# Which replacements suit a nanobody against phenylpyruvate tautomerase PptA?

The target is phenylpyruvate tautomerase PptA from Actinomycetes, a member of the 4-oxalocrotonate tautomerase family. The binder is a nanobody, whose three variable loops are called CDR1, CDR2 and CDR3. Both chains are numbered sequentially.

Target sequence: MSVSLYYTARRTAPLSGPESAAVARVVAARQASFPYEDEESLYVYDPRRAEPGTVLDGSTKMPFDPGRLLPVIAHVLDSVTELRRTLPDAEWHVHMDDLDIEWDGAKGYELPGMRDPDLAAAFAEADREGVEDASDGRATLGP

Starting binder sequence: EVQLVESGGGLVQAGGSLRLSCVASGITLEDRLTAWYRQPPGNERDWVATIYRGTRLYADSVKGRFTVSRDNAKNTLYLQMNSLEPEDTATYYCWDFFSQIWGQGTLVTVSS

Backbone model:
């Protein structure tokens, strides 16, 4: 069963022209920096189809690959953090399925463990092993 | 409601073995990123081992001595600890990344 990250910003006033341009610049830059062609990046829905009061809405499906899971989560949450800083007067709701992710004014959106250096080192090792076994599913032929 | 409940801690002599269990309810552990952490007395909580799908990862300090495993039928995460050292003395916690839920912990004391 896949897990997705959801992000929504609500405000009664629609985005101004400059605000729309700033959001588009952030989205384009974050999508361009995303490192995986076959995983979902930051995806913001067409704002012209949004319900009244929703100024930004989107979602990202989380990868199952252990070497990609934490990098994708961190990249997308950093992207949503930048979007919230672009629209600071909107009411934001960010969640991963049923888990609400809280805003921290200094750190932005984070999940505990997403940047843990021991976990990061372990996943970097798993990424290297997965690349070495990229010929098929041989990385899963352990015990 | 998600709960993780550790058990199996206790007092053991150096060189001994223990197996810790973590029973989950409210989530199905299969395919989830779950881990063991430990908090030595007076210290920060340290990562020990992770299981995600079929991949098992270990901190350098426990490689070759500890084994993480999961029994999907029992919805239980295990930590087999062999060749225990006094430095392994800690409260051991299981953790599920996707729910962000920790267990209450089980104390392991390794005497010299």
């Amino acid at each position: 069963m896949s897990v997705s990250l959801y992000y929504t910003a609500r405000r009664t006033a629609p985005l101004s022209g400059p605000e729309s341009a700033a959001v588009a610049r952030v989205v384009a830059a974050r999508q361009a920096s995303f490192p995986y062609e076959d995983e979902e990046s930051l995806y913001v829905y067409d704002p012209r189809r949004a319900e009244p009061g929703t100024v930004l809405d989107g979602s990202t499906k989380m990868p199952f690959d252990p070497g990609r899971l934490l990098p994708v989560i961190a990249h997308v949450l950093d992207s949503v953090t930048e979007l919230r800083r672009t629209l600071p007067d909107a009411e934001w709701h960010v969640h991963m399925d049923d888990l609400d992710i809280e805003w921290d004014g200094a750190k932005g959106y984070e999940l505990p463990g997403m940047r843990d250096p021991d976990l990061a080192a372990a996943f970097a090792e798993a990424d290297r092993e997965g690349v070495e076994d990229a010929s098929d599913g041989r990385a899963t032929l352990g015990p | 409601e998600v709960q993780l409940v550790e058990s199996g801690g206790g007092l053991v002599q150096a060189g001994g073995s223990l197996r810790l269990s973590c029973v989950a309810s409210g989530i199905t552990l299969e395919d989830r990123l779950t881990a063991w952490y430990r908090q030595p007395p007076g210290n920060e909580r340290d990562w020990v081992a992770t299981i995600y799908r079929g991949t098992r990862l270990y901190a350098d300090s426990v490689k070759g001595r500890f084994t993480v495993s999961r029994d999907n039928a029992k919805n239980t995460l295990y930590l087999q600890m062999n060749s225990l050292e006094p430095e392994d003395t800690a409260t051991y916690y299981c953790w599920d990344f996707f729910s962000q839920i920790w267990g209450q912990g089980t104390l392991v004391t390794v005497s010299s």

Every structure and every binding outcome described here is computed; none has been measured.

The site on the target is largely greasy. Its helices offer Pro66, Leu69, Leu70, Ile73, Leu119, Ala122 and Phe123, its strands Val3 and Met96, and its loops Phe64, Leu99 and Leu111. Acidic residues, including Asp116, Asp133 and Asp136, lie among and around them. The starting nanobody has no reliable modelled placement on the target, so its contacts cannot be described. It is the first running best, and each mutant is compared with the running best of its moment.

## Arginine in place of Tyr52, glycine in place of Phe97, aspartate in place of Ser99

Q: What happens when CDR2 gains a positive charge at 52, while CDR3 loses a ring at 97 and gains a negative charge at 99?

A: This mutant is expected to hurt binding, and the running best stays. Neither the old nor the new side chains have a trustworthy placement, so the contacts cannot explain the result. With three replacements together, none can be singled out.

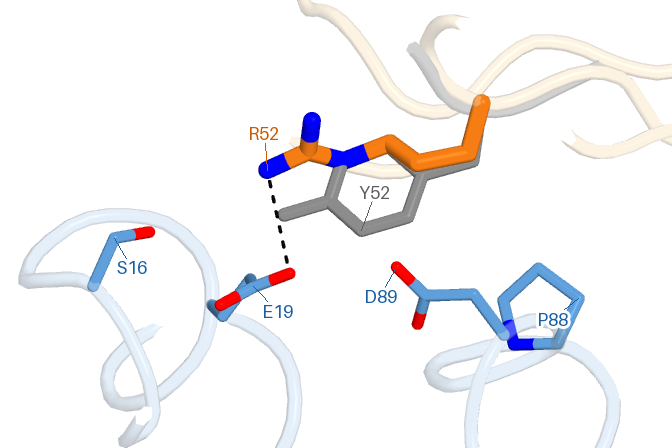
Close-up of arginine in place of Tyr52, old side chain gray, new one orange and target residues Ser16, Glu19, Pro88 and Asp89 blue, with the old binder laid onto the new pose. Dashes in these pictures mark polar contacts in a single prediction; the discussion ignores those that don't recur across predictions.

## Aspartate in place of Tyr52

Q: What does a small, negatively charged side chain do at position 52 in CDR2, when nothing else changes?

A: The replacement is predicted to hurt, and it is not kept. Here the effect belongs to position 52 alone. The model gives no dependable contacts before or after, but losing an aromatic ring and gaining a charge may suit a greasy surface poorly.

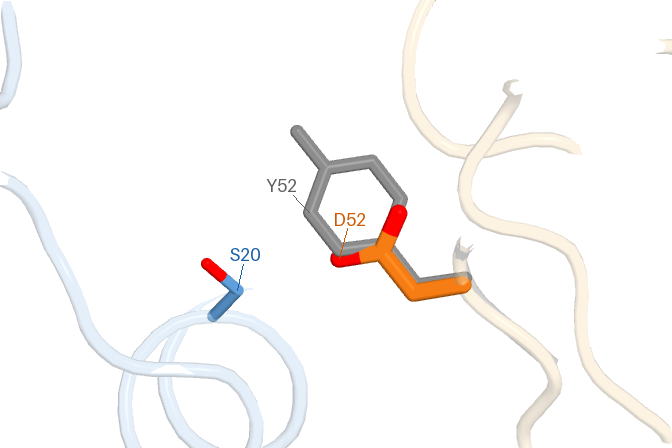
Close-up of aspartate in place of Tyr52, with the target's Ser20 and the old binder laid onto the new pose.

## Glutamate in place of Phe97

Q: Can CDR3 trade the aromatic ring at 97 for a flexible, negatively charged side chain?

A: Binding is expected to be hurt, so phenylalanine stays. This is again a single replacement, and the loss traces to position 97. No contact is modelled with confidence in either version; a plausible reason is that a charged group is costly to bury where a greasy one would be at home.

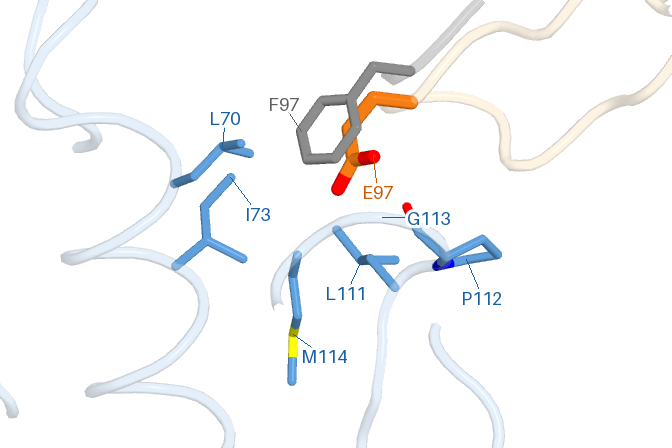
Close-up of glutamate in place of Phe97, with the target's Leu70, Ile73, Leu111, Pro112, Gly113 and Met114.

## Glycine in place of Tyr52

Q: If position 52 carries no side chain at all, and no charge either, how does the binder fare?

A: It is expected to do worse than the running best, which remains unchanged. Because glycine brings no charge, the result hints that the tyrosine side chain itself is useful. What it touches is still unknown, as neither version has a reliable placement.

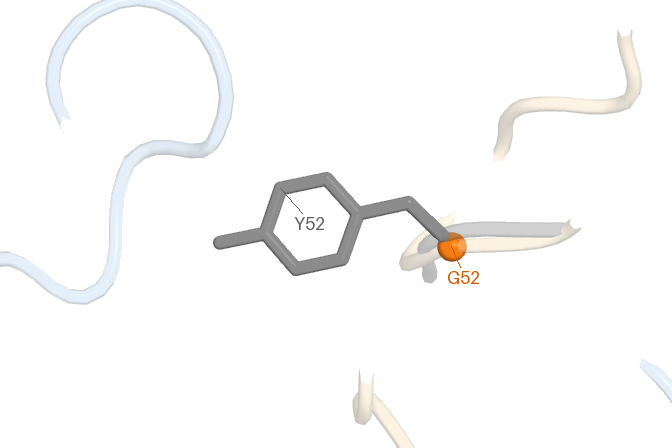
Close-up of glycine in place of Tyr52, with the old binder laid onto the new pose and no target residue close enough to be drawn.

## Histidine in place of Tyr52, tyrosine in place of Arg53, phenylalanine in place of Ser99

Q: What if the tyrosine effectively moves one step along CDR2, with histidine taking its old place and a new ring entering CDR3 at 99?

A: The combination is predicted to hurt, and none of it is carried forward. More aromatic surface is evidently no guarantee of a gain. The contacts are too uncertain to say why, and the three replacements cannot be separated.

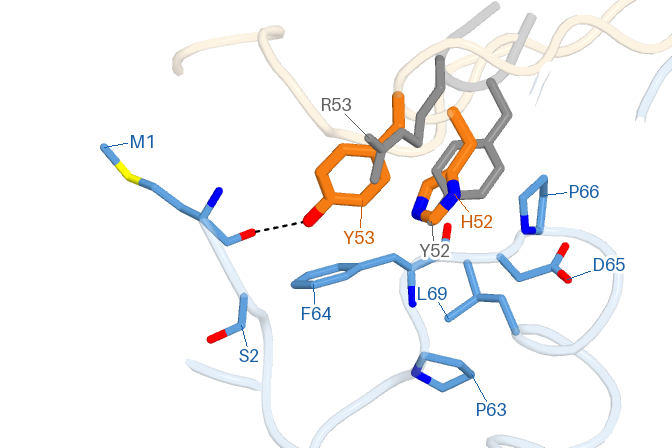
Close-up of histidine in place of Tyr52 and tyrosine in place of Arg53, with the target's Met1, Ser2, Pro63, Phe64, Asp65, Pro66 and Leu69.

## Asparagine in place of Arg53, glutamine in place of Ser99

Q: Does it matter if CDR2 gives up the positive charge at 53 for a neutral polar group, while CDR3 takes a longer polar one at 99?

A: It is expected to make about no difference, and the running best is left as it is. The pair may be neutral throughout, or one replacement may offset the other. Without a dependable placement, the contacts cannot decide between these readings.

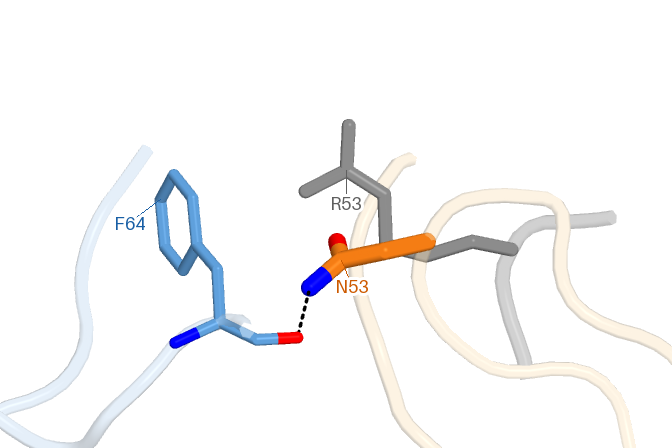
Close-up of asparagine in place of Arg53, with the target's Phe64.

## Tyrosine in place of Thr50

Q: What does a large aromatic side chain bring to position 50, at the start of CDR2, in place of a small polar one?

A: This replacement is expected to help greatly, and the mutant becomes the running best. It is also the first version with a confident placement. Tyr50 rests against the target's Leu119 and Phe123. Threonine had no reliable contacts to compare, but the likely gain is a broad ring covering a greasy patch. As the only change, tyrosine earns the credit.

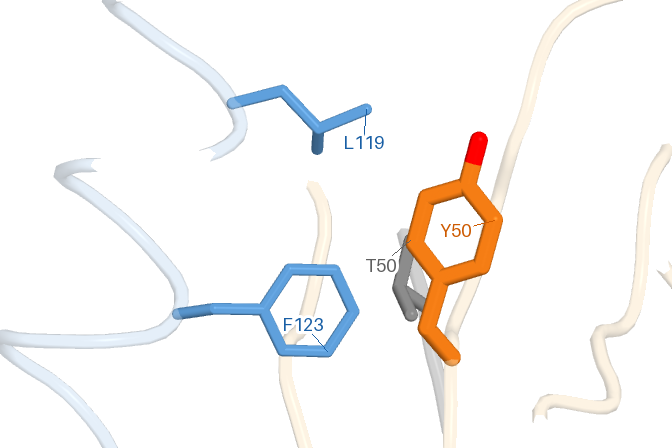
Close-up of tyrosine in place of Thr50, with the target's Leu119 and Phe123.

## Threonine in place of Tyr50, isoleucine in place of Arg56

Q: What if position 50 returns to threonine while the nearby arginine at 56 becomes greasy?

A: The double mutant is expected to hurt, and Tyr50 and Arg56 both stay. Threonine keeps contact with the target's Phe123 but no longer reaches Leu119, which fits its smaller size. Arg56 had only a marginal contact with Ala126, and isoleucine has no steady one. Elsewhere, the binder's Arg32 loses its salt bridge with the target's Asp97, and Thr55 leaves Ala126. The shares of the two replacements remain unresolved.

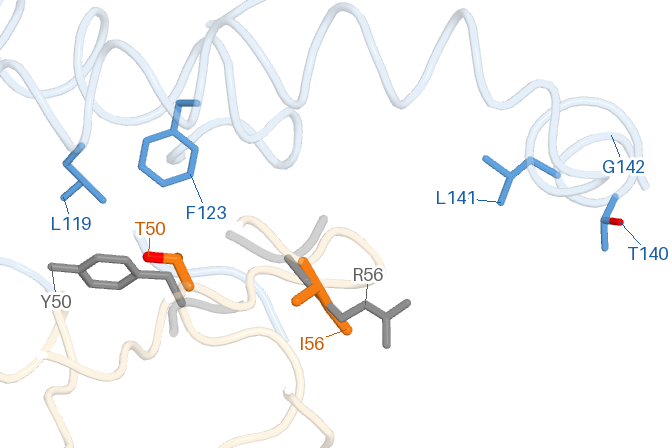
Close-up of threonine in place of Tyr50 and isoleucine in place of Arg56, with the target's Leu119, Phe123, Thr140, Leu141 and Gly142.

## Methionine in place of Arg53, lysine in place of Arg56

Q: Can CDR2 drop the charge at 53 for a flexible greasy side chain, and swap one positive charge for another at 56?

A: Yes: the pair is expected to help, and both replacements are carried forward. The listed contacts hardly change. Position 53 lies against the target's Phe64 before and after, and position 56 keeps its slight touch on Ala126. Methionine may simply be a better match for a greasy neighbour, though lysine's share is unknown.

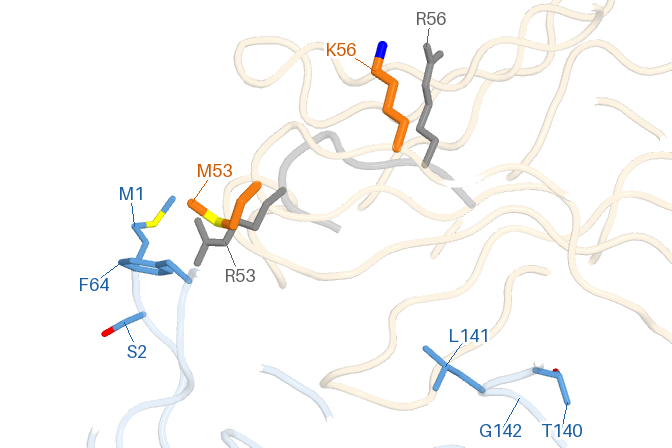
Close-up of methionine in place of Arg53 and lysine in place of Arg56, with the target's Met1, Ser2, Phe64, Thr140, Leu141 and Gly142.

## Proline in place of Asp31, leucine in place of Phe97, arginine in place of Phe98

Q: How does the binder respond when both CDR3 phenylalanines go, one to leucine and one to arginine, and CDR1 takes a proline at 31?

A: The mutant is expected to hurt badly, and the running best stands. In that design, Phe97 sits against the target's Leu70, Ile73 and Leu111, while Phe98 covers Val3, Met62, Leu69 and Met96. Asp31 only grazes Met1. The mutant has no confident placement. Putting a charge among such greasy residues at 98 is a likely problem, but the three effects are not separated.

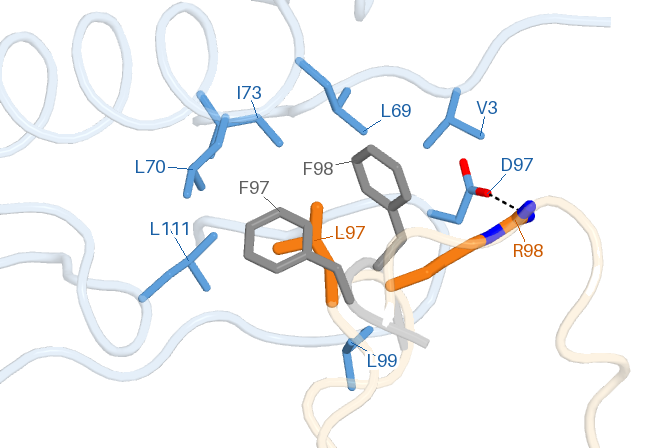
Close-up of leucine in place of Phe97 and arginine in place of Phe98, with the target's Val3, Leu69, Leu70, Ile73, Asp97, Leu99 and Leu111.

## Isoleucine in place of Tyr50, tyrosine in place of Phe98

Q: Is a greasy side chain without a ring enough at 50, and can 98 accept a ring with a polar hydroxyl?

A: Together they are expected to hurt severely, so neither is kept. Tyr50 had rested on the target's Leu119 and Phe123, and Phe98 on Val3, Met62, Leu69 and Met96; the new version has no reliable placement. One possible reason is that the added hydroxyl sits poorly in a wholly greasy setting, but the loss of Tyr50 may matter as much.

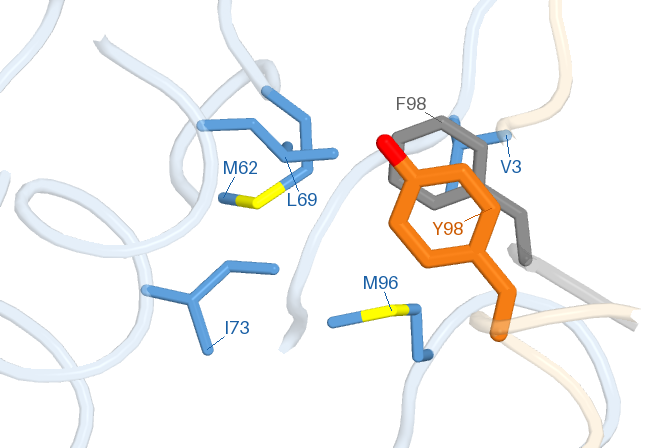
Close-up of tyrosine in place of Phe98, with the target's Val3, Met62, Leu69, Ile73 and Met96.

## Isoleucine in place of Tyr50, arginine in place of Gly54, isoleucine in place of Leu57

Q: What if isoleucine takes both 50 and 57 in CDR2, with a bulky charged residue replacing the glycine at 54?

A: A large loss is predicted, and the running best does not change. Tyr50 contacts the target's Leu119 and Phe123, and Leu57 contacts Ala122 and Phe123, whereas Gly54 has no steady contact. The mutant's placement is unreliable. Isoleucine lacks tyrosine's ring, which may contribute, but the blame cannot be divided among three replacements.

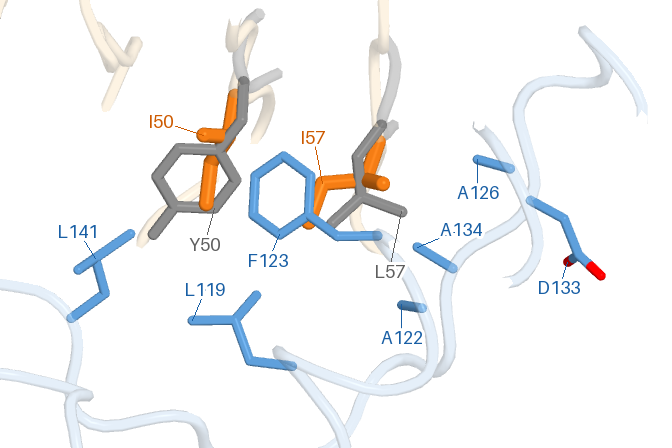
Close-up of isoleucine in place of Leu57 and of Tyr50, with the target's Leu119, Ala122, Phe123, Ala126, Asp133, Ala134 and Leu141.

## Glutamine in place of Thr28, glutamine in place of Tyr52

Q: Can glutamine, polar but not aromatic, stand in for tyrosine at 52 while another glutamine enters CDR1 at 28?

A: The pair is expected to hurt badly, and both original residues stay. Thr28 has no steady contact to lose. Tyr52 has several: its side chain hydrogen-bonds to the backbone of the target's Pro63 and lies against Phe64, Pro66 and Leu69. Glutamine can form hydrogen bonds but has no ring to cover those greasy neighbours, a probable reason for the loss. The mutant's own contacts are not dependable.

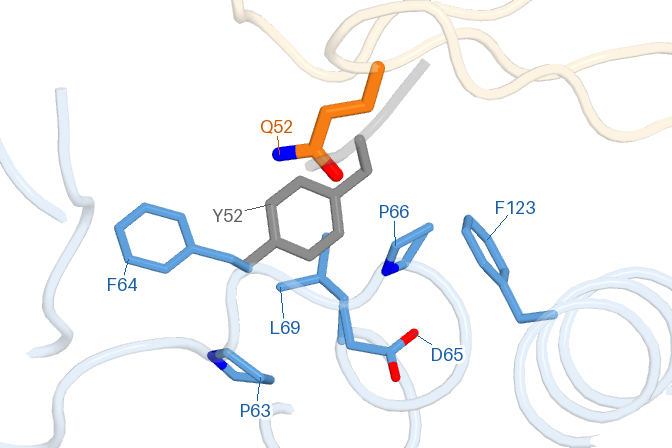
Close-up of glutamine in place of Tyr52, with the target's Pro63, Phe64, Asp65, Pro66, Leu69 and Phe123.

## Phenylalanine in place of Tyr52, arginine in place of Met53, valine in place of Leu57

Q: What if 52 keeps a ring but loses its hydroxyl, 53 regains a positive charge, and 57 becomes slightly smaller?

A: This mutant is expected to hurt, and no part of it is adopted. Phe52 still covers the target's Phe64, Pro66 and Leu69, and adds Phe123, but the hydrogen bond to Pro63 is gone, a possible cost. Arg53 stays on Phe64 and gains a hydrogen bond to its backbone; Val57 keeps leucine's contacts with Ala122 and Phe123. The whole pose shifts, bringing the binder's Asp46 near the like-charged Asp116 and losing the Arg32 salt bridge with Asp97, so no single cause is established.

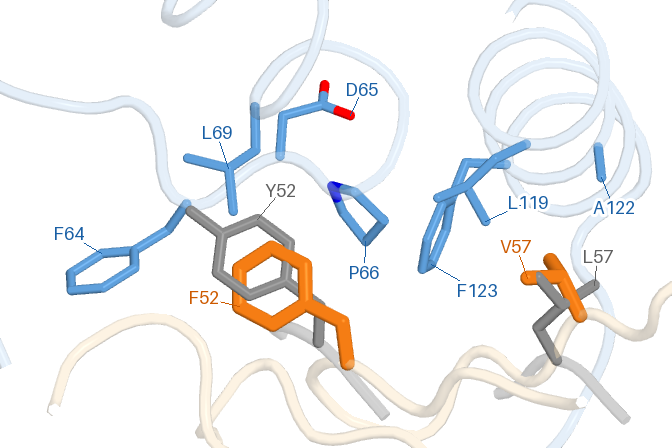
Close-up of phenylalanine in place of Tyr52 and valine in place of Leu57, with the target's Phe64, Asp65, Pro66, Leu69, Leu119, Ala122 and Phe123.

## Serine in place of Glu30, alanine in place of Tyr52

Q: How does the binder fare with only a methyl group at 52 and a small polar residue at 30 in CDR1?

A: It is expected to fare far worse, so the running best is retained. Glu30 merely brushes the target's Met1, while Tyr52 holds the hydrogen bond to Pro63 and the contacts with Phe64, Pro66 and Leu69. Alanine is too small to replace that surface, which probably matters, although the pairing prevents a firm assignment and the new placement is unreliable.

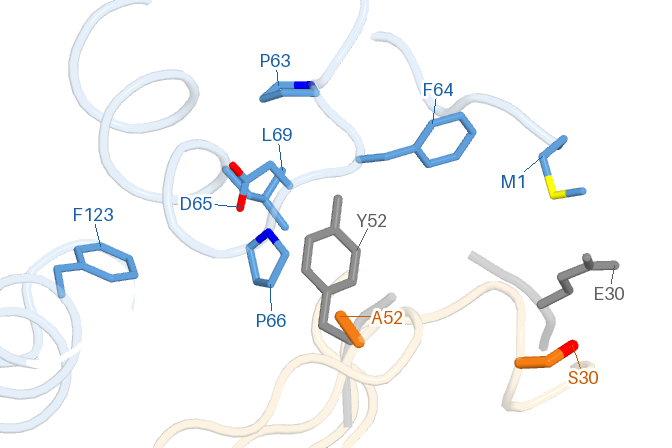
Close-up of alanine in place of Tyr52 and serine in place of Glu30, with the target's Met1, Pro63, Phe64, Asp65, Pro66, Leu69 and Phe123.

## Histidine in place of Arg32, valine in place of Leu57, leucine in place of Ala59

Q: What if CDR1 gives up its arginine at 32, while CDR2 takes valine at 57 and a larger greasy residue at 59?

A: The trio is expected to help greatly, and all three replacements are carried forward. Arg32's salt bridge with the target's Asp97 disappears, and His32 only skims Val3. Val57 keeps Ala122 and Phe123, and position 59 has no steady contact in either version. The pose shifts: the binder's Trp47 now rests on Leu119 and Phe97 reaches Met96 and Gly113, while Thr55 loses its contacts with Ala126 and Asp127. The added greasy contact may outweigh the lost salt bridge, but no single replacement can claim the gain.

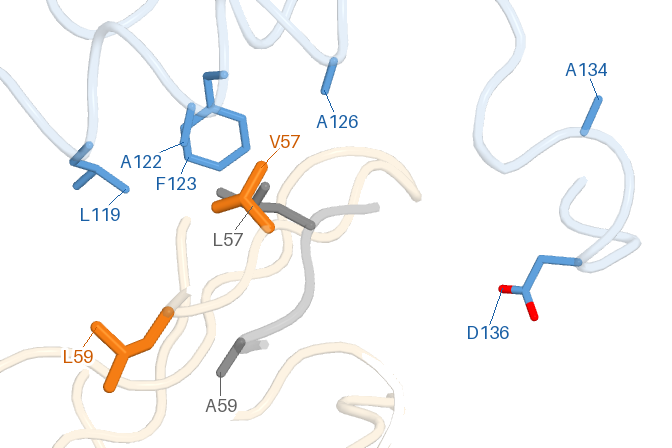
Close-up of valine in place of Leu57 and leucine in place of Ala59, with the target's Leu119, Ala122, Phe123, Ala126, Ala134 and Asp136.

## The overall best design

This last mutant is the overall best, predicted to bind far better than the starting nanobody. It carries Tyr50, Met53, Lys56, His32, Val57 and Leu59.

Final binder sequence: EVQLVESGGGLVQAGGSLRLSCVASGITLEDHLTAWYRQPPGNERDWVAYIYMGTKVYLDSVKGRFTVSRDNAKNTLYLQMNSLEPEDTATYYCWDFFSQIWGQGTLVTVSS

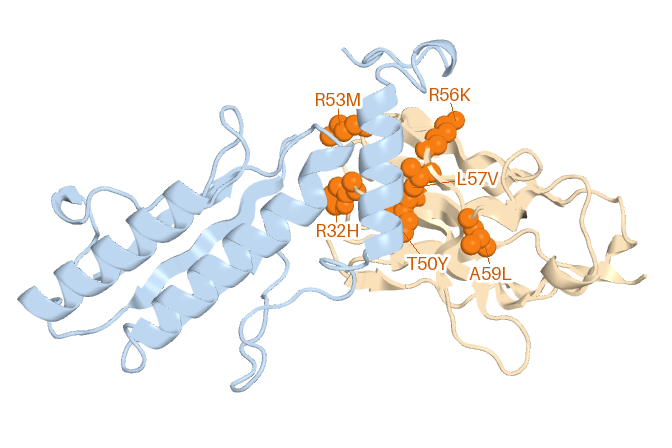
The whole final complex, target pale blue and binder pale orange, with the side chains that differ from the start as orange spheres.

## What this target wants from a binder

Q: Which positions carry the modelled interface, and what does each need?

A: The predictions favor aromatic side chains at the centre. Position 50 wants tyrosine over the target's Leu119 and Phe123: its arrival alone brings a large expected gain, and threonine or isoleucine there appears only in losing combinations. Position 52 also wants tyrosine, which pairs a greasy face with a hydrogen bond to Pro63. Aspartate and glycine each hurt on their own, and every other substitute tried there falls within a losing mutant.

In CDR3, phenylalanine is favored at 97, near Leu70, Ile73, Met96 and Leu111, and at 98, near Val3, Leu69 and Met96. Glutamate at 97 hurts by itself; the evidence at 98 comes only from combinations. Around this core, Leu33 and Val57 add greasy contact, and Met53 suits Phe64, though its benefit is never isolated. Lys56 finishes in a salt bridge with the target's Asp136, a sensible use of positive charge beside an acidic edge.

Q: What is best avoided?

A: The predictions argue against charged or very small side chains at 52 and against a negative charge at 97. They also suggest caution with binder acids near the target's own: Asp46 still sits close to Asp116 in the final design, an unfavorable pairing left unresolved. Finally, a salt bridge is not sacred, since the one from Arg32 vanishes in the best design.